Reading a heavy-chain interface on the thioesterase PaaI, one variant at a time

Target, acyl-coenzyme A thioesterase PaaI from Actinomycetota (possibly one domain of it): MQRDRASAALGMTVQVDEPGRAVVSMVVRDDMLNGFSITHGGMMFSLADTAFALACNEDDRVTVAAGADITFLKSTTAGQTLTATAVRRVISGRTGLYDVTVTDETGDAVAEFRGRSVITNRA

Starting antibody Fv, heavy and light chains: VH: EVQLVESGGGLVQPGGSLRLSCAASGFLFWKGVIHWVRQAPGKGLEWVASIQLYFGTTYYADSVKGRFTISADTSKNTAYLQMNSLRAEDTAVYYCARGLQLGVVNDAFAYWGQGTLVTVSS VL: DIQMTQSPSSLSASVGDRVTITCRASQSISNYLAWYQQKPGKAPKLLIYSASTLQSGVPSRFSGSRSGTDFTLTISSLQPEDFATYYCQQAYSPLSTFGQGTKVEIK

The predicted pose of the binder on its target:
Amino acid sequence: MQRDRASAALGMTVQVDEPGRAVVSMVVRDDMLNGFSITHGGMMFSLADTAFALACNEDDRVTVAAGADITFLKSTTAGQTLTATAVRRVISGRTGLYDVTVTDETGDAVAEFRGRSVITNRA
Amino acid sequence: EVQLVESGGGLVQPGGSLRLSCAASGFLFWKGVIHWVRQAPGKGLEWVASIQLYFGTTYYADSVKGRFTISADTSKNTAYLQMNSLRAEDTAVYYCARGLQLGVVNDAFAYWGQGTLVTVSS
Amino acid sequence: DIQMTQSPSSLSASVGDRVTITCRASQSISNYLAWYQQKPGKAPKLLIYSASTLQSGVPSRFSGSRSGTDFTLTISSLQPEDFATYYCQQAYSPLSTFGQGTKVEIK
Repeated sequence: MQRDRASAALGMTVQVDEPGRAVVSMVVRDDMLNGFSITHGGMMFSLADTAFALACNEDDRVTVAAGADITFLKSTTAGQTLTATAVRRVISGRTGLYDVTVTDETGDAVAEFRGRSVITNRA
Repeated sequence: EVQLVESGGGLVQPGGSLRLSCAASGFLFWKGVIHWVRQAPGKGLEWVASIQLYFGTTYYADSVKGRFTISADTSKNTAYLQMNSLRAEDTAVYYCARGLQLGVVNDAFAYWGQGTLVTVSS
Repeated sequence: DIQMTQSPSSLSASVGDRVTITCRASQSISNYLAWYQQKPGKAPKLLIYSASTLQSGVPSRFSGSRSGTDFTLTISSLQPEDFATYYCQQAYSPLSTFGQGTKVEIK
């Protein structure tokens, strides 16, 4: 596996991994902050992308990301626990759309992410 | 169907080393979690080590920490348990197992291999 | 470390008997408890997860329950194929632990 070593370095843990649904959490560390002492947008993206990757890869079908966008809604900082919840919106042919909401420990949405996936070896 | 097949067991002297393999099929190995569980002759089950393959995160029982290393090669769909500084109390049948949910470490073990015997004896 | 204390260590029973096996966690583990059956020379087989949910293909004579940190596996009418060793496992922590096992023997 040449898997997501960046995700491992970020200390992510999987709470749920079901077909079309995944929940991943991460505690924000001091080394994840930008120059304004808020969570780096790249760290937020990495968390959401991890949840998306797990949700869109089901049993024996390999599914890859074809694109994604993220909207940052609320700043976060070190010590907070962030939770990304990815859910399948629709699969049309080999294309899937997934929404990921990143929440803080109070349940407030801090980012919204949409991923587009492509199934590589099945119709 | 999910299949797990252990290999690499055998007789080894105390202080020696041995590497066990767990060949996996029937699921997306690269996002899975592989566990090693051992059972000494006539004794109960003891969890040994786990690897979450997507992150590469590893967990070890205190009894083996520092002596055993769990790893995997996703190109071969195979997990490994490198056992160093072996002791007589490491004598056991070693099973590899997978949980109910692919990516979740804290899980019940739904799939098991047949086991491979490791005997540590002078 | 979460310790799982299982009792009894063995029991003798006849076909048709109701058998109960208990497992106590040293701390709260919610419902994250599993039960396994193991026959000699074979790998363990998952019977119950989440304290009370039957794994697919497991006969309905097996049931599990929870009261706080005490968990019970019940076999309502023992069958010849149920003579085996049974283990509980906490699945609450990444550092998983098993009970010491209960051997169910033919009387």

The structures and the binding outcomes described here all came from a structure prediction model, and none of them was measured. Residues are numbered sequentially along each chain as shown.

The site combines the target's N-terminal segment (Met1 to Asp4, then Ser7 and Ala8), the stretch from Met12 to Asp17, and a second region around Thr50, Leu54 and Asn57 to Asp60. It is a mixed surface: Met12, Val14 and Leu54 offer greasy contact, while Asp4, Asp17, Glu58, Asp59 and Asp60 bring negative charge.

In the starting model, all the listed contacts came from the heavy chain. In CDR-H1, Leu28 lay along target residues Asn57 to Asp60, Trp30 met Arg3 and Asn57, and Lys31 formed a salt bridge with Asp17 while its side chain hydrogen-bonded to the backbone of Leu54 and Asn57. In CDR-H2, Tyr54 paired backbone to backbone with Asp4, and Phe55 sat among Ser7, Ala8, Met12, Thr13, Val14 and Thr50. In CDR-H3, Gln101 and Gly103 both hydrogen-bonded to Asp17, and Val104 rested on Val16.

Each variant below was built on the running best at that point and compared with it.

1. The first substitution was isoleucine in place of heavy Gly103, in CDR-H3. The glycine had no side chain to offer, but its backbone hydrogen-bonded to the target's Asp17. The variant ranked far lower than the starting design, which remained the running best. The model gave no dependable placement for Ile103, so its contacts cannot be read. A likely reason is size: a branched side chain was forced into a spot where the loop had carried none.

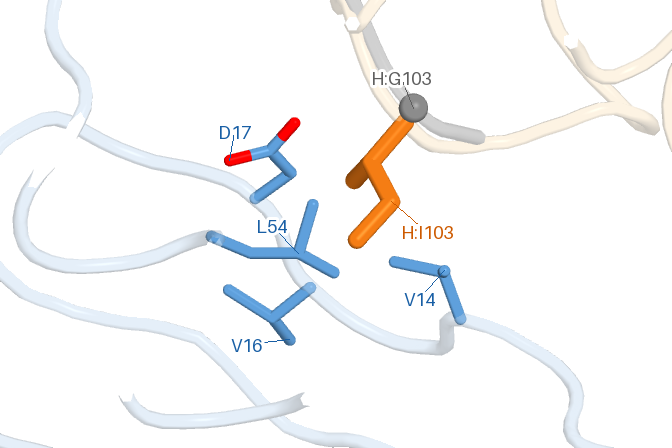
Close-up of isoleucine (orange) in place of heavy Gly103 (gray), laid onto the earlier design's pose, with target residues Val14, Val16, Asp17 and Leu54 in blue. In every panel, a dashed line is a polar contact in that particular model; the text goes by what most predictions agree on, which may be fewer bonds.

2. Next came glutamine in place of heavy Phe55, in CDR-H2. The phenylalanine ring touched six target residues: Ser7, Ala8, Met12, Thr13, Val14 and Thr50. The substitution was predicted to destabilize the complex, and it was not kept. Gln55 could not be placed with confidence. Glutamine is polar and lacks an aromatic ring, so it was probably a poor replacement beside Met12 and Val14.

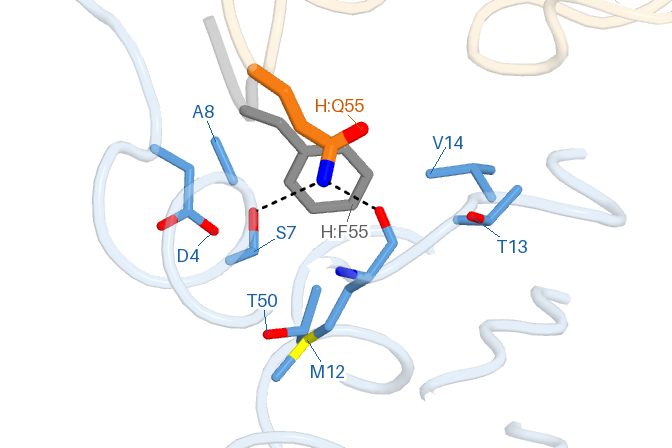
Close-up of glutamine in place of heavy Phe55, with target residues Asp4, Ser7, Ala8, Met12, Thr13, Val14 and Thr50.

3. This variant put tryptophan in place of heavy Leu53, also in CDR-H2, where the leucine made only slight contact with the target's Arg3. The calculation favored it, and Trp53 was carried forward in the new running best. The new side chain lay against Met1, Gln2 and Arg3, and the backbone of Trp53 hydrogen-bonded to Arg3. The hydrogen bonds from heavy Gln101 and Gly103 to Asp17 disappeared from the model. The broad aromatic surface of tryptophan probably covered more of the target's N-terminal end than leucine could.

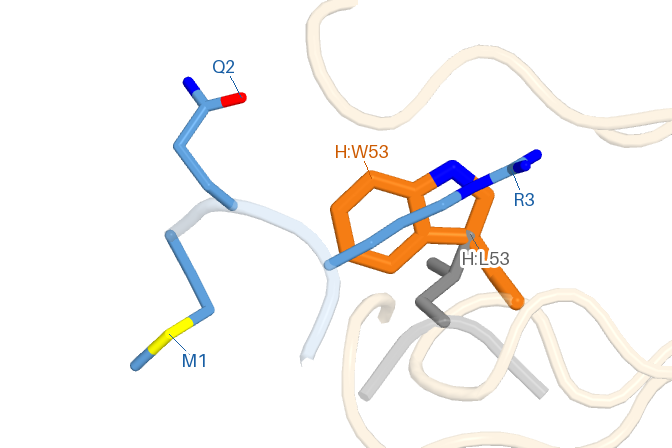
Close-up of tryptophan in place of heavy Leu53, with target residues Met1, Gln2 and Arg3.

4. Asparagine then took the place of heavy Leu28, in CDR-H1. In the running best, this leucine rested on the target's Asp59 and Asp60. The variant was expected to be a weaker binder, so Leu28 stayed. On paper the contacts looked richer: the Asn28 side chain hydrogen-bonded to the backbone of Asp59 and Asp60, and the CDR-H3 hydrogen bonds to Asp17 returned. Heavy Lys31 no longer lay against Asp17, but the contacts as a whole do not explain the result.

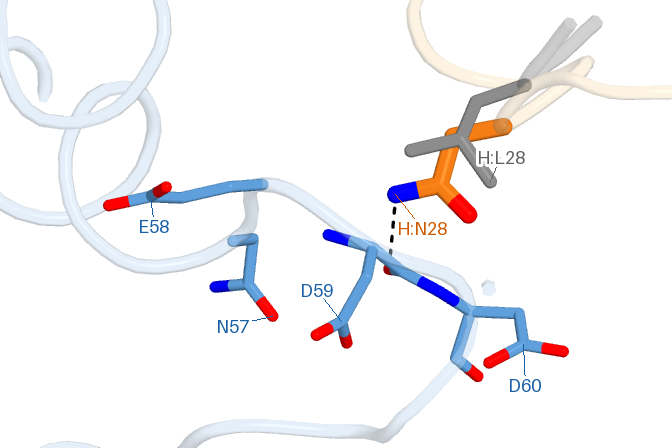
Close-up of asparagine in place of heavy Leu28, with target residues Asn57, Glu58, Asp59 and Asp60.

5. In CDR-H3, arginine replaced heavy Gln101. After the Trp53 change, the glutamine had only marginal contact with the target's Gln15, Val16 and Asp17. This variant ranked far higher, and Arg101 joined Trp53 in the running best. Yet Arg101 itself made no more than slight contact with Gln15, and the one clear gain was heavy Trp30 reaching Leu54. The contacts do not account for so large an effect.

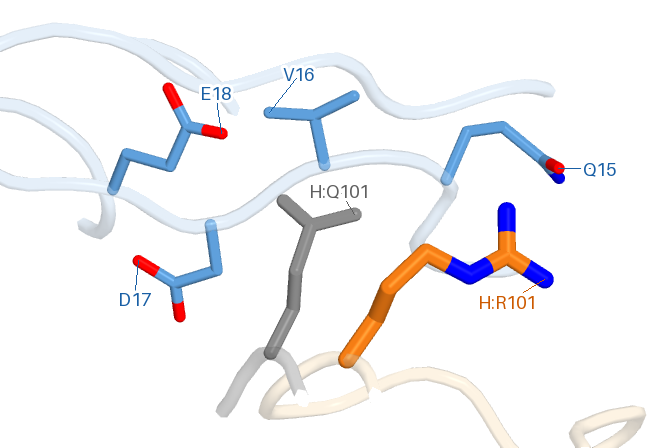
Close-up of arginine in place of heavy Gln101, with target residues Gln15, Val16, Asp17 and Glu18.

6. The neighboring position followed, with tyrosine in place of heavy Leu102. The leucine had skimmed the target's Val14 and Asp17. The substitution was predicted to stabilize the complex, and Tyr102 was carried forward. It settled firmly against Asp17. Tyrosine is larger than leucine and has a polar end, which probably suited contact with a charged residue better.

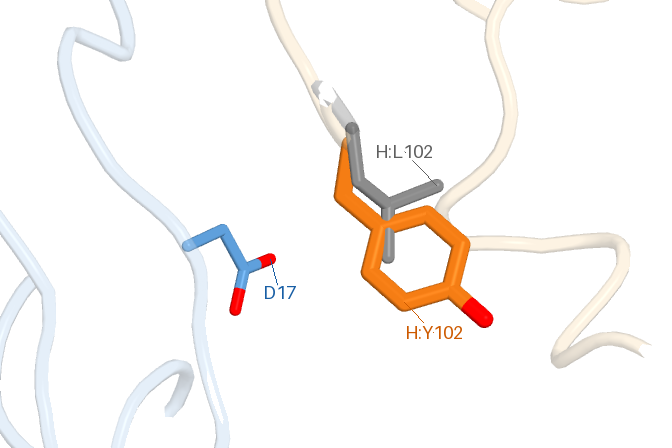
Close-up of tyrosine in place of heavy Leu102, with target residue Asp17.

7. Heavy Gly103 was revisited, this time with methionine in its place. In the running best, the glycine made only faint contact with the target's Val14. The calculation strongly disfavored the variant, and Gly103 was retained. Met103 had no reliable position in the model. As with isoleucine, a bulky side chain seemed hard to fit into the loop as it then stood.

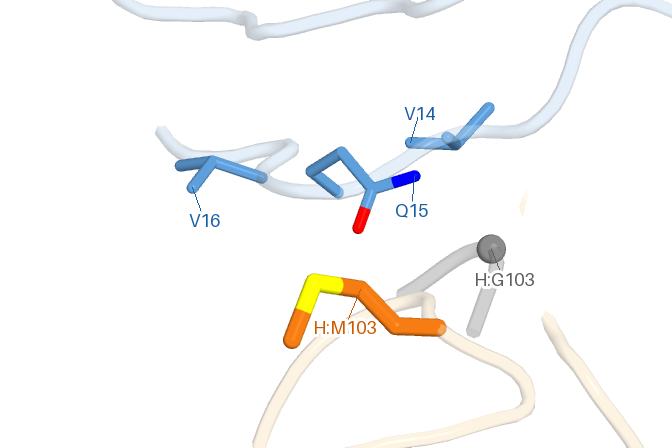
Close-up of methionine in place of heavy Gly103, with target residues Val14, Gln15 and Val16.

8. Serine was tried in place of heavy Phe55, whose ring now met the target's Asp4, Ser7, Met12 and Val14. The variant was expected to be a much weaker binder, and the running best did not change. No trustworthy pose emerged for Ser55. Serine is small and polar, so it probably could not fill the space the ring had occupied.

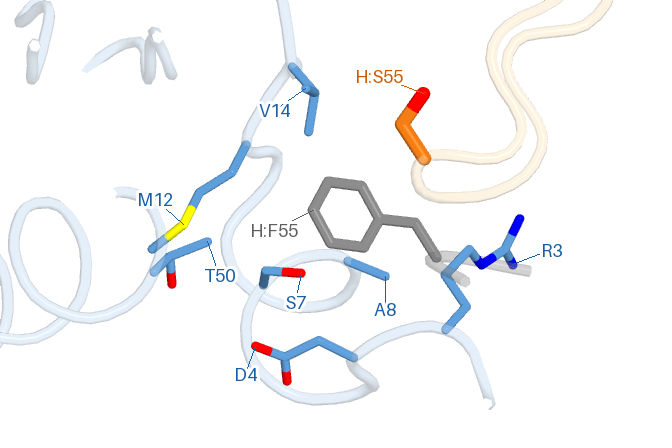
Close-up of serine in place of heavy Phe55, with target residues Arg3, Asp4, Ser7, Ala8, Met12, Val14 and Thr50.

9. Arginine replaced heavy Tyr102, which lay against the target's Asp17. The variant ranked lower, and Tyr102 was kept. The modelled contacts suggested otherwise: Arg102 formed a salt bridge with Asp17 and hydrogen-bonded to its backbone, while heavy Phe55 gained contact with Thr13. Nothing in the listed contacts explains the loss.

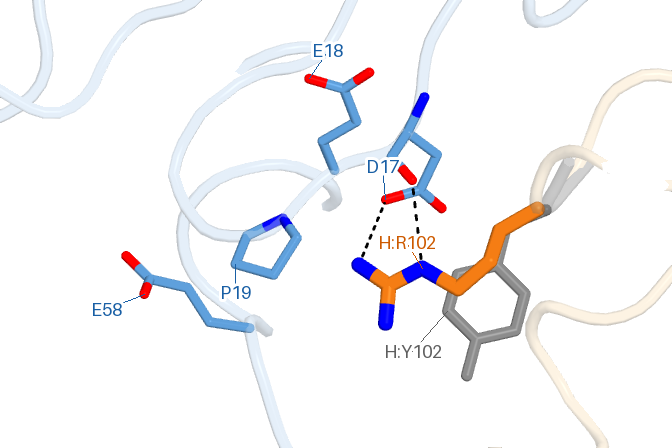
Close-up of arginine in place of heavy Tyr102, with target residues Asp17, Glu18, Pro19 and Glu58.

10. Three substitutions were made together: alanine in place of heavy Gly32, arginine in place of heavy Tyr102 and methionine in place of heavy Gly103. Gly32 had no steady target contact, Tyr102 lay against Asp17, and Gly103 only grazed Val14. The combination was favored by the calculation, and all three were carried forward. Arg102 still lay against Asp17, but its side chain now hydrogen-bonded to the backbone of Glu58. Met103 nestled among Val14, Asp17 and Leu54, while Ala32 touched nothing steadily. Arg102 and Met103 had each ranked lower when added alone to the previous running best, so the gain probably depended on the combination. Ala32 was never tested separately, and its share is unknown.

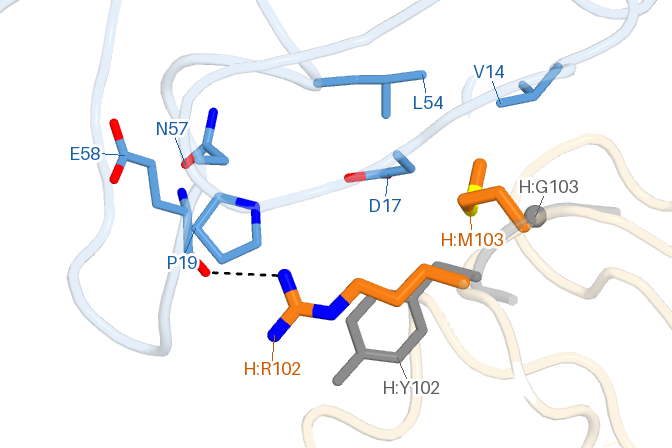
Close-up of arginine in place of heavy Tyr102 and methionine in place of heavy Gly103, with target residues Val14, Asp17, Pro19, Leu54, Asn57 and Glu58.

11. Aspartate replaced heavy Tyr54, in CDR-H2. The tyrosine touched the target's Met1, Arg3, Asp4 and Leu54 and paired with Asp4 through its backbone. The variant was predicted to destabilize the complex severely, and Tyr54 remained. The backbone pairing survived, and the Asp54 side chain added a hydrogen bond to the backbone of Asp4. However, the aromatic packing was gone, and two negative charges now sat close together, a likely source of repulsion.

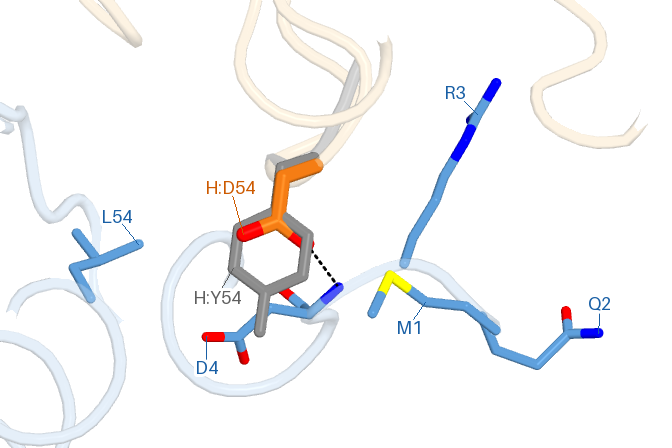
Close-up of aspartate in place of heavy Tyr54, with target residues Met1, Gln2, Arg3, Asp4 and Leu54.

12. Another triple variant placed proline at heavy Phe55, asparagine at heavy Arg101 and asparagine at heavy Arg102. Phe55 filled the patch from Asp4 to Val14 and reached Thr50, Arg101 lightly met Gln15, and Arg102 engaged Asp17 and the backbone of Glu58. The set ranked far lower and was dropped. None of the three new residues could be located with confidence. The loss of the aromatic ring and two positive charges may have contributed, but the shares cannot be separated.

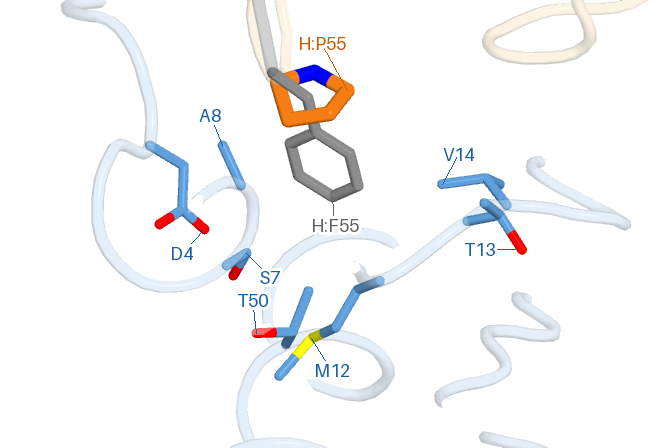
Close-up of proline in place of heavy Phe55, laid onto the earlier design's pose, with target residues Asp4, Ser7, Ala8, Met12, Thr13, Val14 and Thr50.

13. Here glutamine replaced heavy Trp53, methionine replaced heavy Arg102 and valine replaced heavy Met103. Trp53 covered the target's Met1, Gln2 and Arg3, Arg102 held Asp17 and Glu58, and Met103 touched Val14, Asp17 and Leu54. The calculation disfavored the trio by a wide margin, leaving the running best in place. The model offered no firm pose for any of the replacements, and the result cannot be assigned to one of them.

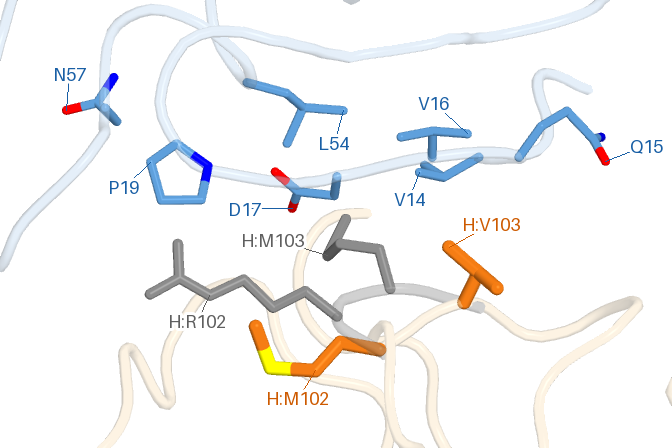
Close-up of valine in place of heavy Met103 and methionine in place of heavy Arg102, with target residues Val14, Gln15, Val16, Asp17, Pro19, Leu54 and Asn57.

14. A single substitution put glycine in place of heavy Arg102, which had been lying against Asp17 and hydrogen-bonding to the backbone of Glu58. The variant was expected to be a far weaker binder, and Arg102 stayed. Gly102 kept only a trace of contact with Asp17, and heavy Trp30 lost its contact with Leu54. Glycine has no side chain to replace arginine's reach or charge, which probably explains much of the drop.

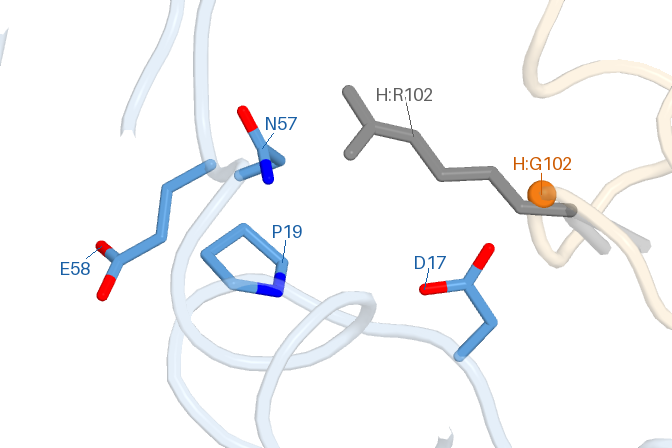
Close-up of glycine in place of heavy Arg102, with target residues Asp17, Pro19, Asn57 and Glu58.

15. Three changes followed: proline in place of heavy Leu28, serine in place of heavy Gly56 and lysine in place of heavy Arg102. Leu28 rested on Asp59 and Asp60, Gly56 just reached Arg3, and Arg102 engaged Asp17 and Glu58. Together they ranked far lower, and none was kept. Pro28 had no steady contact, Ser56 changed little, and Lys102 lay against Asp17 without the hydrogen bond to Glu58. The backbone hydrogen bond from heavy Trp53 to Arg3 also vanished. These lost contacts may have added up, though no single substitution can be blamed.

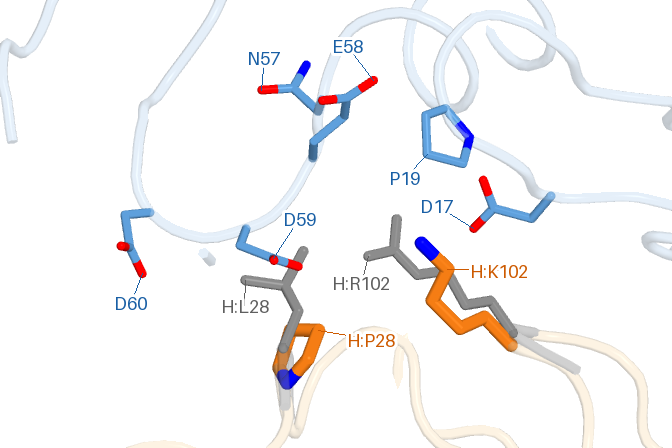
Close-up of lysine in place of heavy Arg102 and proline in place of heavy Leu28, with target residues Asp17, Pro19, Asn57, Glu58, Asp59 and Asp60.

16. This variant combined leucine in place of heavy Trp53, glutamine in place of heavy Arg101 and alanine in place of heavy Arg102. The first residue covered Met1 to Arg3, the second brushed Gln15, and the third held Asp17 and Glu58. The complex was predicted to be strongly destabilized, so all three original residues remained. The replacements had no dependable poses. Less aromatic surface and less positive charge may both have mattered, but the test does not separate them.

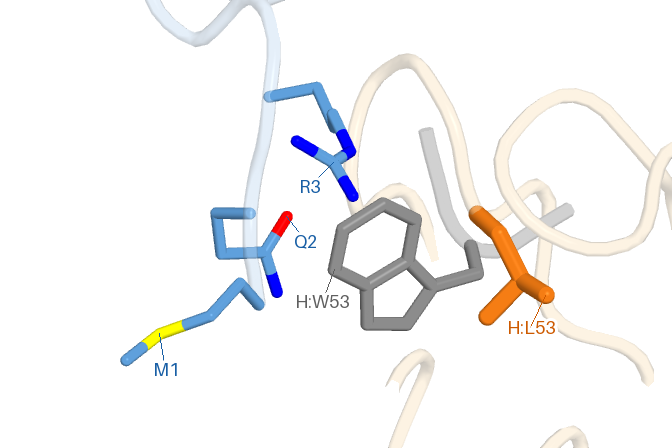
Close-up of leucine in place of heavy Trp53, with target residues Met1, Gln2 and Arg3.

17. Arginine replaced heavy Lys31, histidine replaced heavy Phe55 and glutamate replaced heavy Gly56. Lys31 bridged to Asp17 and bonded to the backbone of Leu54 and Asn57, Phe55 filled its usual patch, and Gly56 made slight contact with Arg3. The variant ranked far lower, and the running best stood. Arg31 preserved the salt bridge and hydrogen bonds, and Glu56 gained a salt bridge with the target's Arg5. His55, however, reached only Asp4 and Ser7, and heavy Trp30 lost its contacts with Leu54 and Asn57. The shrunken contact at position 55 is a plausible contributor, not a proven cause.

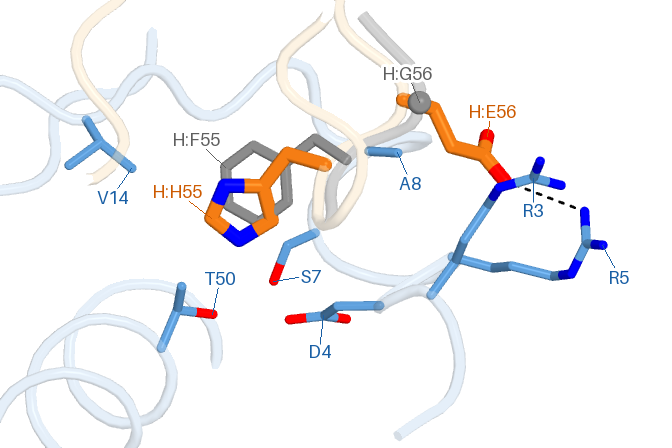
Close-up of histidine in place of heavy Phe55 and glutamate in place of heavy Gly56, with target residues Arg3, Asp4, Arg5, Ser7, Ala8, Val14 and Thr50.

The overall best was the variant from paragraph 10. It carried Ala32, Trp53, Arg101, Arg102 and Met103 in the heavy chain, and it ranked far higher than the starting design.

Final antibody Fv, heavy and light chains: VH: EVQLVESGGGLVQPGGSLRLSCAASGFLFWKAVIHWVRQAPGKGLEWVASIQWYFGTTYYADSVKGRFTISADTSKNTAYLQMNSLRAEDTAVYYCARGLRRMVVNDAFAYWGQGTLVTVSS VL: DIQMTQSPSSLSASVGDRVTITCRASQSISNYLAWYQQKPGKAPKLLIYSASTLQSGVPSRFSGSRSGTDFTLTISSLQPEDFATYYCQQAYSPLSTFGQGTKVEIK

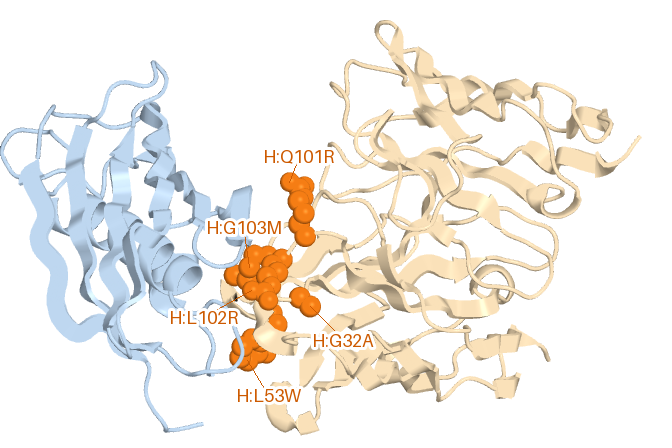
The whole final complex, with the target in pale blue, the antibody in pale orange and the side chains that differ from the start as orange spheres.

What this target wants from a binder, as far as the predictions favor anything, is a heavy chain that combines aromatic packing with well-placed positive charge. Phenylalanine at position 55 had the clearest support: glutamine and serine each lost on their own, and proline and histidine appeared only in losing combinations. Tyrosine was favored at 54, where an added negative charge near the target's Asp4 should be avoided. At 53, tryptophan improved on leucine by covering Met1 to Arg3.

The predictions also favored leucine over asparagine at 28. Lys31 suited Asp17 in the models, but its replacement was never tested alone. Arginine at 101 brought a large gain that its contacts did not explain. Positions 102 and 103 should be designed together: arginine and methionine succeeded as part of a set after each had failed singly. Once that set was in place, removing the Arg102 side chain was costly. The broader caution is that an extra hydrogen bond or salt bridge did not guarantee a better prediction, especially when packing was lost to gain it.